The target is ubiquitin-conjugating enzyme E2 2, a eukaryotic enzyme that helps attach ubiquitin to other proteins. The site spans part of its β-sheet, the neighbouring loops and helix ends, and an acidic stretch near its C-terminus.

Target sequence: MSTPARRRLMRDFKRMQQDAPSGVSASPLPDNVMSWNAVIIGPADTPFEDGTFRLVLQFDEQYPNKPPTVKFTSEMFHPNVYASGELCLDILQNRWSPTYDVASILTSVQSLLNDPNISSPANVEAANLYKDHRSQYVKRVKQTVETSWNEDELEEDEE

The starting design is a helical minibinder of 64 residues: MTYHELAMKLVEIIKNPSDEKFDKLLEEAESLSDYRRRDMKELIRRLRRRVMRFLRRRRRRRRR

Here is the predicted structure of the unmutated complex.
């Protein structure tokens, strides 16, 4: 039986298939439309450029009246990403609108990579480097870009 | 093949890349239409350059 949330998510999926924004990609798991895998390609002219950063989005039946949870599964170094991978972004909290969809969420996350909010950091170290030691910040971020290309180590398995 | 499917294949390819895999993916990208084809092909070529350069530098570091 289809629910309003599930019908909306199928509409979001159709839009992603037909008109995905540049540099973002996402689809539901084959057997669970309420859980999605996503990829964000780091924007050009940023330290994140060409990183292949993976995320998971988790919805519930209150969507689209309630935002999904969004979590990076790739290693991230960013002022608004917790060590757990959870993302701190206002549209996923108090500025959520039911008019936002998967595509707009992902483009907002991609924009956040280039424009961090240092006022309320999820990662204080990243925020401090961004503010006061920008070259060190860039170096740390570029390390995560390289890690994103290498997350499934073929030479050595770590369980 | 859709833009999303090509993007996911690209992510898989970069984990164990080869020139042959990138060439095949570029051929598959021809199935896209209009600006999506151009956008995807540019992405594939750019990531190919970055990833292959990174792997060559990584191999040199391990030997030194």
């Amino acid at each position: 039986m289809s629910t309003p949330a599930r019908r909306r998510l199928m509409r979001d999926f159709k839009r992603m298939q037909q008109d995905a924004p540049s540099g973002v990609s996402a689809s539901p798991l084959p057997d669970n439309v309420m859980s999605w895998n996503a990829v964000i390609i780091g924007p050009a002219d940023t330290p994140f450029e060409d990183g292949t950063f993976r995320l998971v989005l988790q919805f519930d039946e209150q969507y689209p009246n309630k935002p999904p949870t969004v979590k990076f599964t790739s290693e991230m170094f960013h002022p608004n990403v917790y060590a757990s991978g959870e993302l701190c972004l206002d549209i996923l909290q108090n500025r959520w609108s039911p008019t936002y969809d998967v595509a707009s969420i992902l483009t907002s996350v991609q924009s956040l990579l280039n424009d961090p909010n240092i006022s309320s950091p999820a990662n204080v170290e990243a925020a401090n480097l961004y503010k006061d030691h920008r070259s060190q910040y860039v170096k740390r971020v570029k390390q995560t870009v390289e890690t994103s290309w290498n997350e499934d180590e073929l030479e050595e398995d770590e369980e | 093949m859709t833009y999303h499917e090509l993007a996911m294949k690209l992510v898989e390819i970069i984990k164990n890349p080869s020139d042959e895999k990138f060439d095949k993916l570029l051929e598959e990208a021809e199935s896209l239409s209009d600006y999506r084809r151009r956008d995807m092909k540019e992405l594939i070529r750019r990531l190919r350059r970055r990833v292959m350069r990174f792997l060559r530098r990584r191999r040199r570091r391990r030997r030194r």

The binder's first helix lies across target residues Ser25, Val39 and Thr52, while its third runs past the target's Ile41, Asp50 and Trp149. All structures and outcomes here are computed rather than measured, with each predicted complex scored at its interface. Each candidate is made from the best design so far, called the current lead, and compared with it.

## Positions 54 and 62

What happens with leucine in place of the binder's Phe54 and glutamate in place of Arg62? The candidate is level with the starting design by the score, so neither mutation is kept. Leucine still touches target Glu146 but gives up Trp149, which binder Leu47 now reaches. Glutamate loses the salt bridge to target Glu155. These contacts may be dispensable, or the new packing may offset their loss.

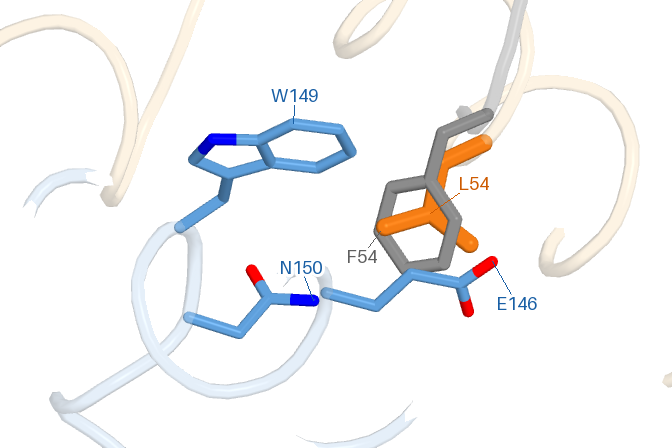
Leucine (orange) in place of binder Phe54 (gray), with target Glu146, Trp149 and Asn150 (blue). Dashes in these pictures mark polar contacts in a single prediction; the text follows the consensus of the predictions, so the two can differ.

## Position 11

How does alanine fare in place of the binder's Val11? It is far superior by the score, and this candidate becomes the current lead. Valine rests against target Val39 and Thr52. Alanine keeps the Val39 contact and makes a backbone hydrogen bond to target Arg54, while other contacts come and go along both helices. The smaller side chain plausibly lets the first helix settle closer to the sheet.

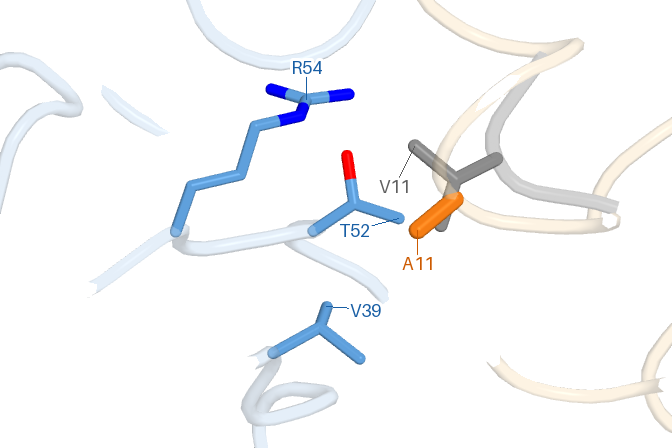
Alanine in place of binder Val11, with target Val39, Thr52 and Arg54.

## Positions 50 and 55

What about tyrosine in place of the binder's Arg50, together with isoleucine in place of Leu55? The pair is far inferior by the score. In the current lead, Arg50 forms a salt bridge with target Asp50, hydrogen-bonds to the Glu49 backbone and lies against Trp149, while Leu55 touches target Asn150. The mutated binder cannot be placed reliably. Losing arginine's charge beside an acidic patch is a likely cause, though neither mutation is tested alone.

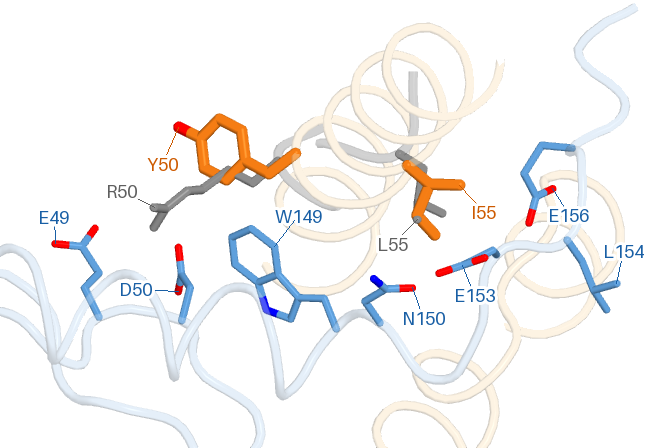
Tyrosine and isoleucine in place of binder Arg50 and Leu55, with target residues including Glu49, Asp50, Trp149 and Asn150.

## Positions 15 and 58

Does it matter if the binder has arginine in place of Lys15 and lysine in place of Arg58? By the score, the candidate ties with the current lead, which stands. Arg15 adds salt bridges to target Glu151 and Asp152 but, like lysine, sits near the positive charge of target Arg54. Position 58 only grazes the target with either side chain.

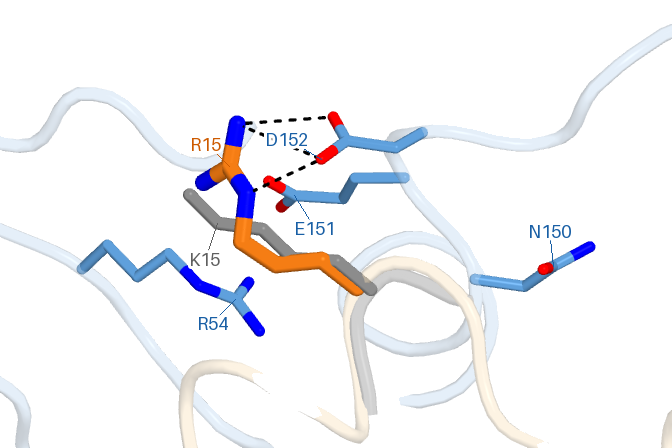
Arginine in place of binder Lys15, with target Arg54, Asn150, Glu151 and Asp152.

## Position 15

And what does arginine in place of the binder's Lys15 do alone? The score is again essentially unchanged, and the mutation is not adopted here. The same salt bridges form with target Glu151 and Asp152. Exposed charge pairs often gain little because water already solvates them well, which may be the case here.

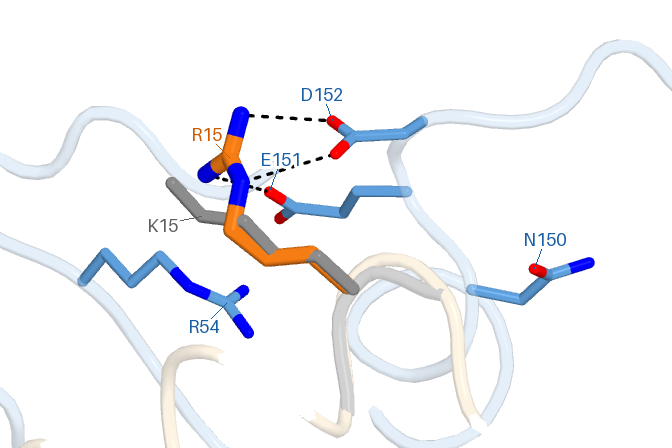
Arginine in place of binder Lys15 as a single mutation, with target Arg54, Asn150, Glu151 and Asp152.

## Position 54

What comes of tyrosine in place of the binder's Phe54? The two designs are comparable by the score, so phenylalanine stays. Either ring lies against target Glu146 and Trp149, and the added hydroxyl finds no steady hydrogen-bond partner on the target.

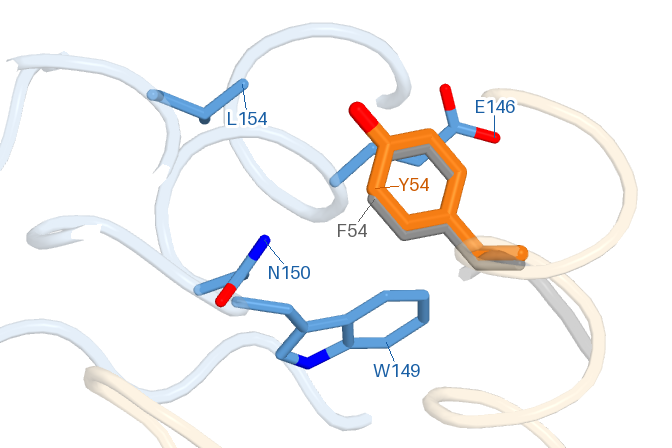
Tyrosine in place of binder Phe54, with target Glu146, Trp149, Asn150 and Leu154.

## Position 51

How does the binder respond to glycine in place of its Val51? The result is far inferior by the score. Valine presses against target Trp149, whereas glycine hardly reaches it, and binder Arg36 and Arg50 lose hydrogen bonds to the target's backbone. Glycine removes a hydrophobic contact and may also loosen the third helix.

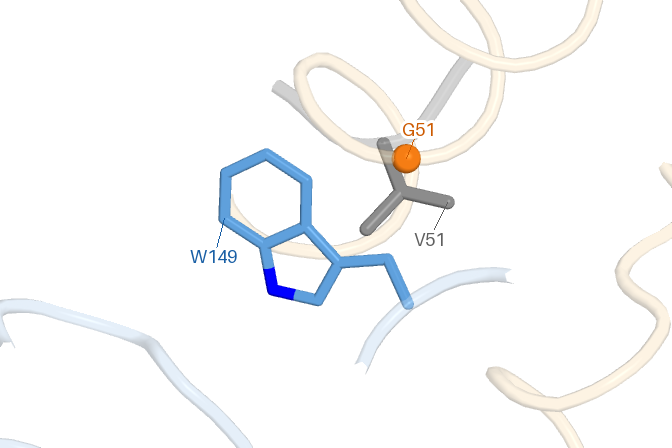
Glycine in place of binder Val51, with target Trp149.

## Position 47

What is the effect of alanine in place of the binder's Leu47? By the score, this candidate is far inferior. Leucine sits against target Asp50, and without it the prediction finds no dependable binding arrangement. Its nonpolar bulk probably helps seat the middle of the third helix in a way that a methyl group cannot.

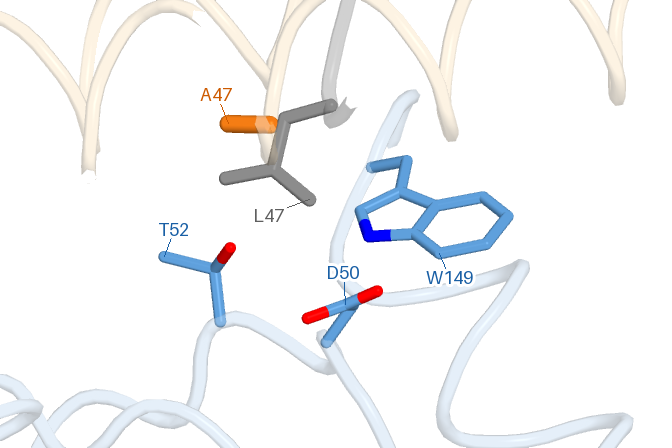
Alanine in place of binder Leu47, with target Asp50, Thr52 and Trp149.

## Position 9

Where does isoleucine in place of the binder's Lys9 leave the design? It is superior by the score and becomes the current lead, alongside Ala11. Neither side chain has a lasting contact with the target, but the binder shifts. Its Tyr3 now lies on target Gly23 and Val24 and makes a backbone hydrogen bond to Ser25, while its His4 leaves target Met16, Gln17 and Ser25. The benefit seems indirect, and the contacts do not reveal why the binder moves.

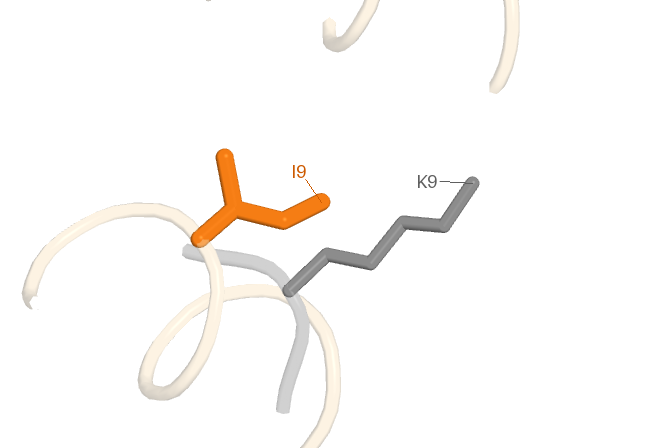
Isoleucine in place of binder Lys9, with the old binder laid onto the new pose and no target residue near enough to draw.

## Position 36

What changes with lysine in place of the binder's Arg36? Very little by the score, and arginine is retained. It donates a hydrogen bond to the backbone of target Gln18, whereas lysine merely brushes Gln18 and Ala20. That particular bond appears unnecessary, at least while a long, positive side chain remains.

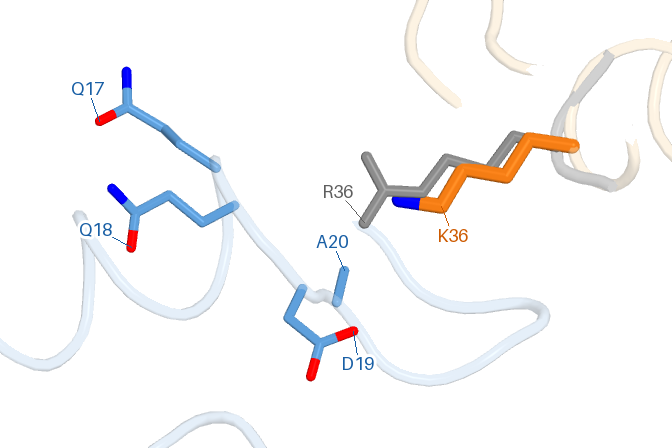
Lysine in place of binder Arg36, with target Gln17, Gln18, Asp19 and Ala20.

## Position 7

How does phenylalanine do in place of the binder's Ala7? It is on a par with the current lead by the score and is not kept. Alanine only skims the sheet, while the ring covers target Gly23, Val24, Ser25, Val39 and Ile41. The binder shifts, however, and its Tyr3 loses its hold on much of that patch. One aromatic ring seems to substitute for another.

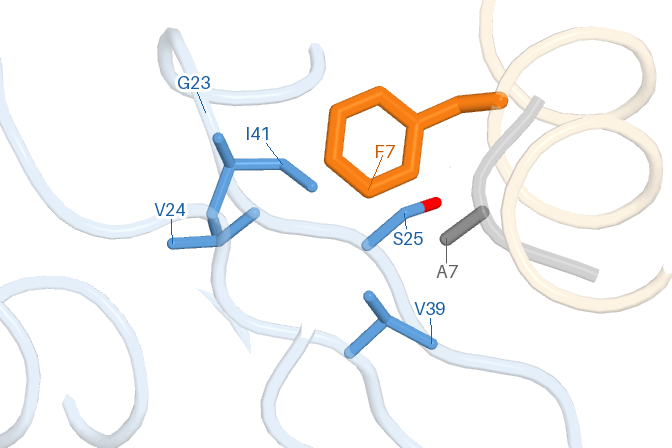
Phenylalanine in place of binder Ala7, with the old binder laid onto the new pose beside target Gly23, Val24, Ser25, Val39 and Ile41.

## Position 43

What follows from isoleucine in place of the binder's Leu43? The candidate is inferior by the score. Leucine touches both Ile41 and Asp50 of the target, but isoleucine reaches only Ile41. The side chains are the same size, so shape is the likely cause: isoleucine branches nearer the backbone.

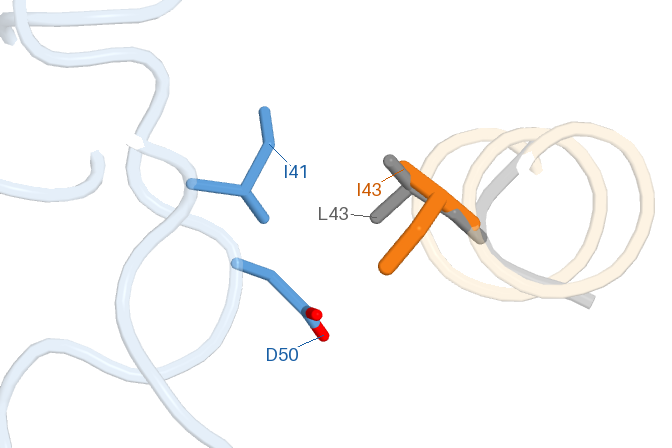
Isoleucine in place of binder Leu43, with target Ile41 and Asp50.

## Positions 4 and 15

What if the binder carries serine in place of His4 and arginine in place of Lys15? This combination is superior by the score, and both mutations join the current lead. Histidine leans on target Val39, while serine makes only glancing contact with Ser25 and Val39. Position 15 has no steady partner on the target before or after, so the contacts do not explain the gain. Arg15 alone is neutral on an earlier lead, which hints at serine, but that comparison involves a different pose.

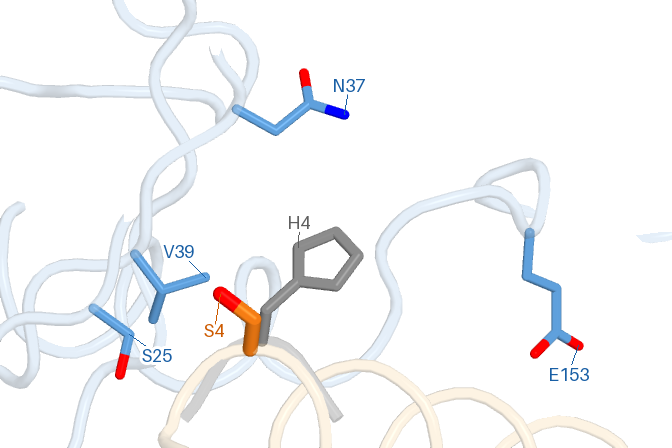
Serine in place of binder His4, with target Ser25, Asn37, Val39 and Glu153.

## Position 46

How does lysine compare in place of the binder's Arg46? It proves far inferior by the score. Both side chains form salt bridges with target Glu49 and Asp50, so the local contacts do not account for the drop. The binder shifts, and its Tyr3 loses its contacts with target Gly23, Val24 and Ser25. Arginine's broad, flat charged group may set a geometry that lysine cannot hold.

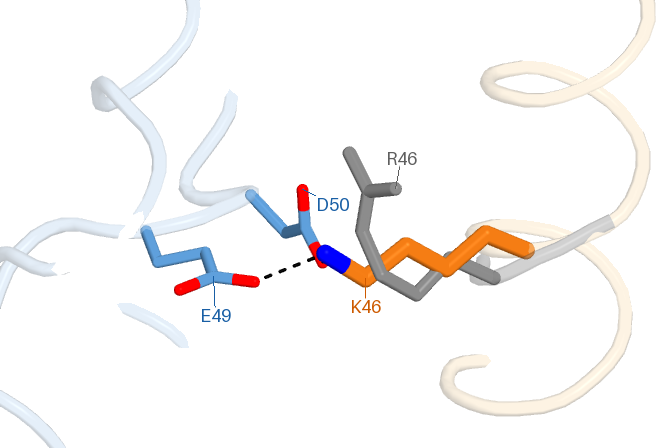
Lysine in place of binder Arg46, with target Glu49 and Asp50.

## Positions 4 and 54

What results from asparagine in place of the binder's Ser4 and tyrosine in place of Phe54? The score is about even, and the current lead stays. Asparagine reaches further than serine, hydrogen-bonding to the backbone of target Asn37 and touching Val39. Tyrosine keeps target Glu146 but loses Trp149. The effects may cancel, or both may be small.

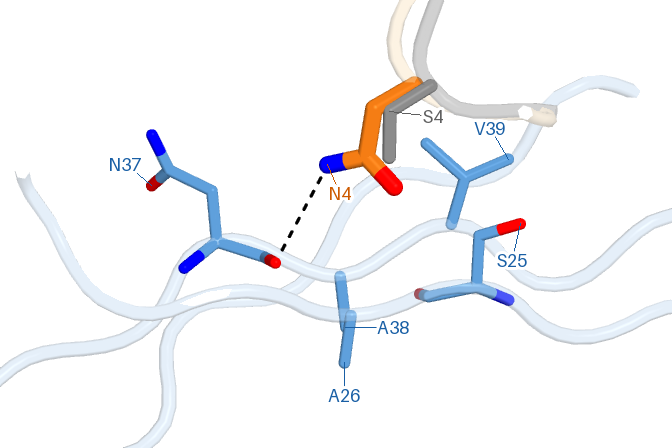
Asparagine in place of binder Ser4, with target Ser25, Ala26, Asn37, Ala38 and Val39.

## Position 8

What does phenylalanine bring in place of the binder's Met8? By the score, it is inferior. Methionine has no stable target contact in the current lead, while the ring meets target Ser25, Asn37 and Val39. The binder moves and its Tyr3 loses its place on the sheet, a rearrangement that may cost more than the new packing returns.

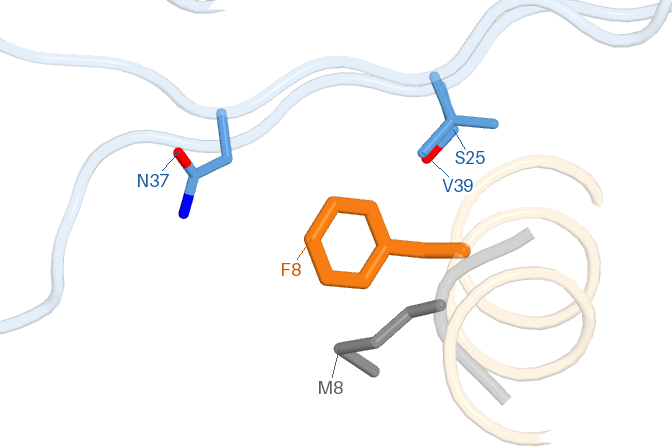
Phenylalanine in place of binder Met8, with the old binder laid onto the new pose beside target Ser25, Asn37 and Val39.

## Position 51 again

How does tyrosine fare in place of the binder's Val51? This candidate is far inferior by the score. Valine's contact with target Trp149 disappears, tyrosine finds no steady replacement, and the binder shifts. Together with the glycine result, this suggests a snug space suited to a compact hydrophobic side chain.

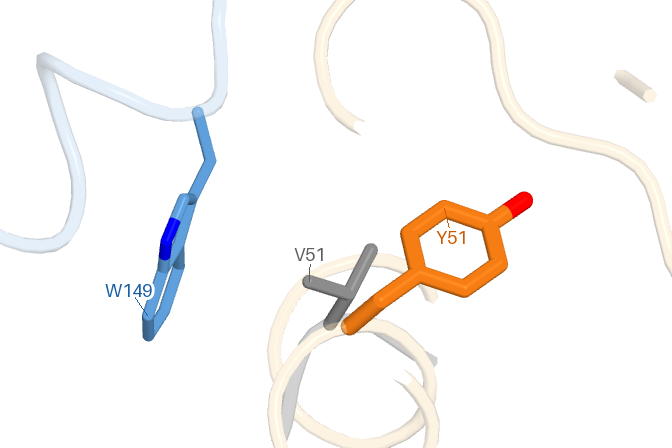
Tyrosine in place of binder Val51, with target Trp149.

## Position 36 again

What happens with glycine in place of the binder's Arg36? The score marks it as far inferior. In the current lead, arginine forms a salt bridge with target Asp19 and a hydrogen bond to the Ala20 backbone. Glycine makes neither, and the binder's Tyr3 loses its contacts as the pose changes. Since lysine is tolerated on an earlier lead, the cost probably comes from lost charge, a more flexible helix, or both.

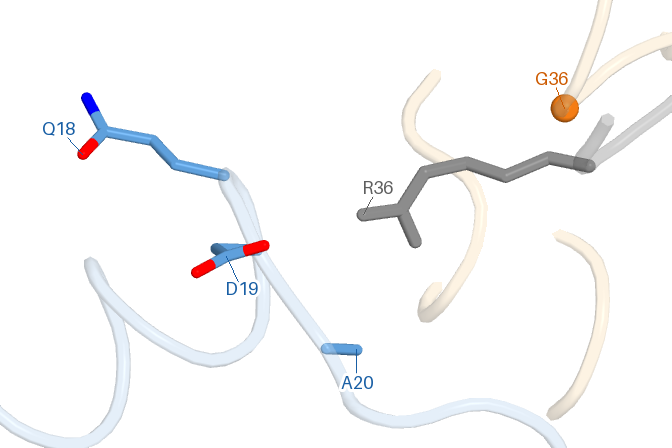
Glycine in place of binder Arg36, with target Gln18, Asp19 and Ala20.

## What this target wants

The best design has serine in place of His4, isoleucine in place of Lys9, alanine in place of Val11 and arginine in place of Lys15. It is far superior to the start by the score, and its interface is predicted with confidence.

Its sequence is: MTYSELAMILAEIIRNPSDEKFDKLLEEAESLSDYRRRDMKELIRRLRRRVMRFLRRRRRRRRR

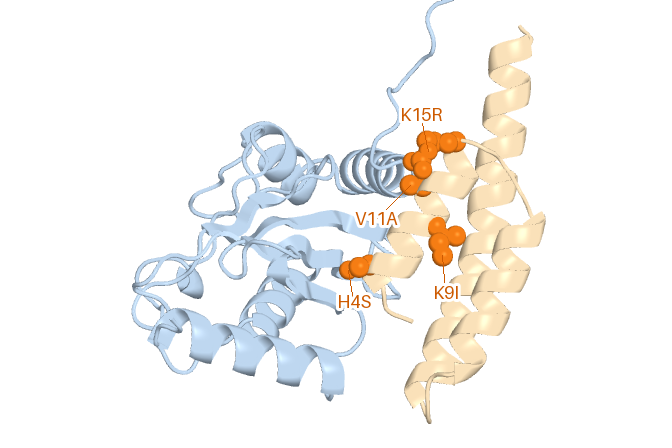
The final complex, with the target pale blue, the binder pale orange and the side chains that differ from the start as orange spheres.

The predictions favor a third helix that combines fitted hydrophobic packing with positive charge. Binder Leu43 meets target Ile41, while binder Leu47, Val51 and Phe54 gather around target Trp149, joined by Leu10 and Ile14 from the first helix. Position 54 appears forgiving, accepting tyrosine or leucine. Arginines at binder positions 46 and 50 engage target Glu49 and Asp50, and position 36 suits a long, positive side chain near target Asp19.

On the binder's first helix, the predictions favor a small residue at 11, isoleucine at 9, serine at 4 together with arginine at 15, and an aromatic ring, here Tyr3, over target Gly23 to Ser25. They disfavor glycine at binder positions 36 and 51, alanine at 47, isoleucine at 43, lysine at 46, and bulky rings at 8 and 51.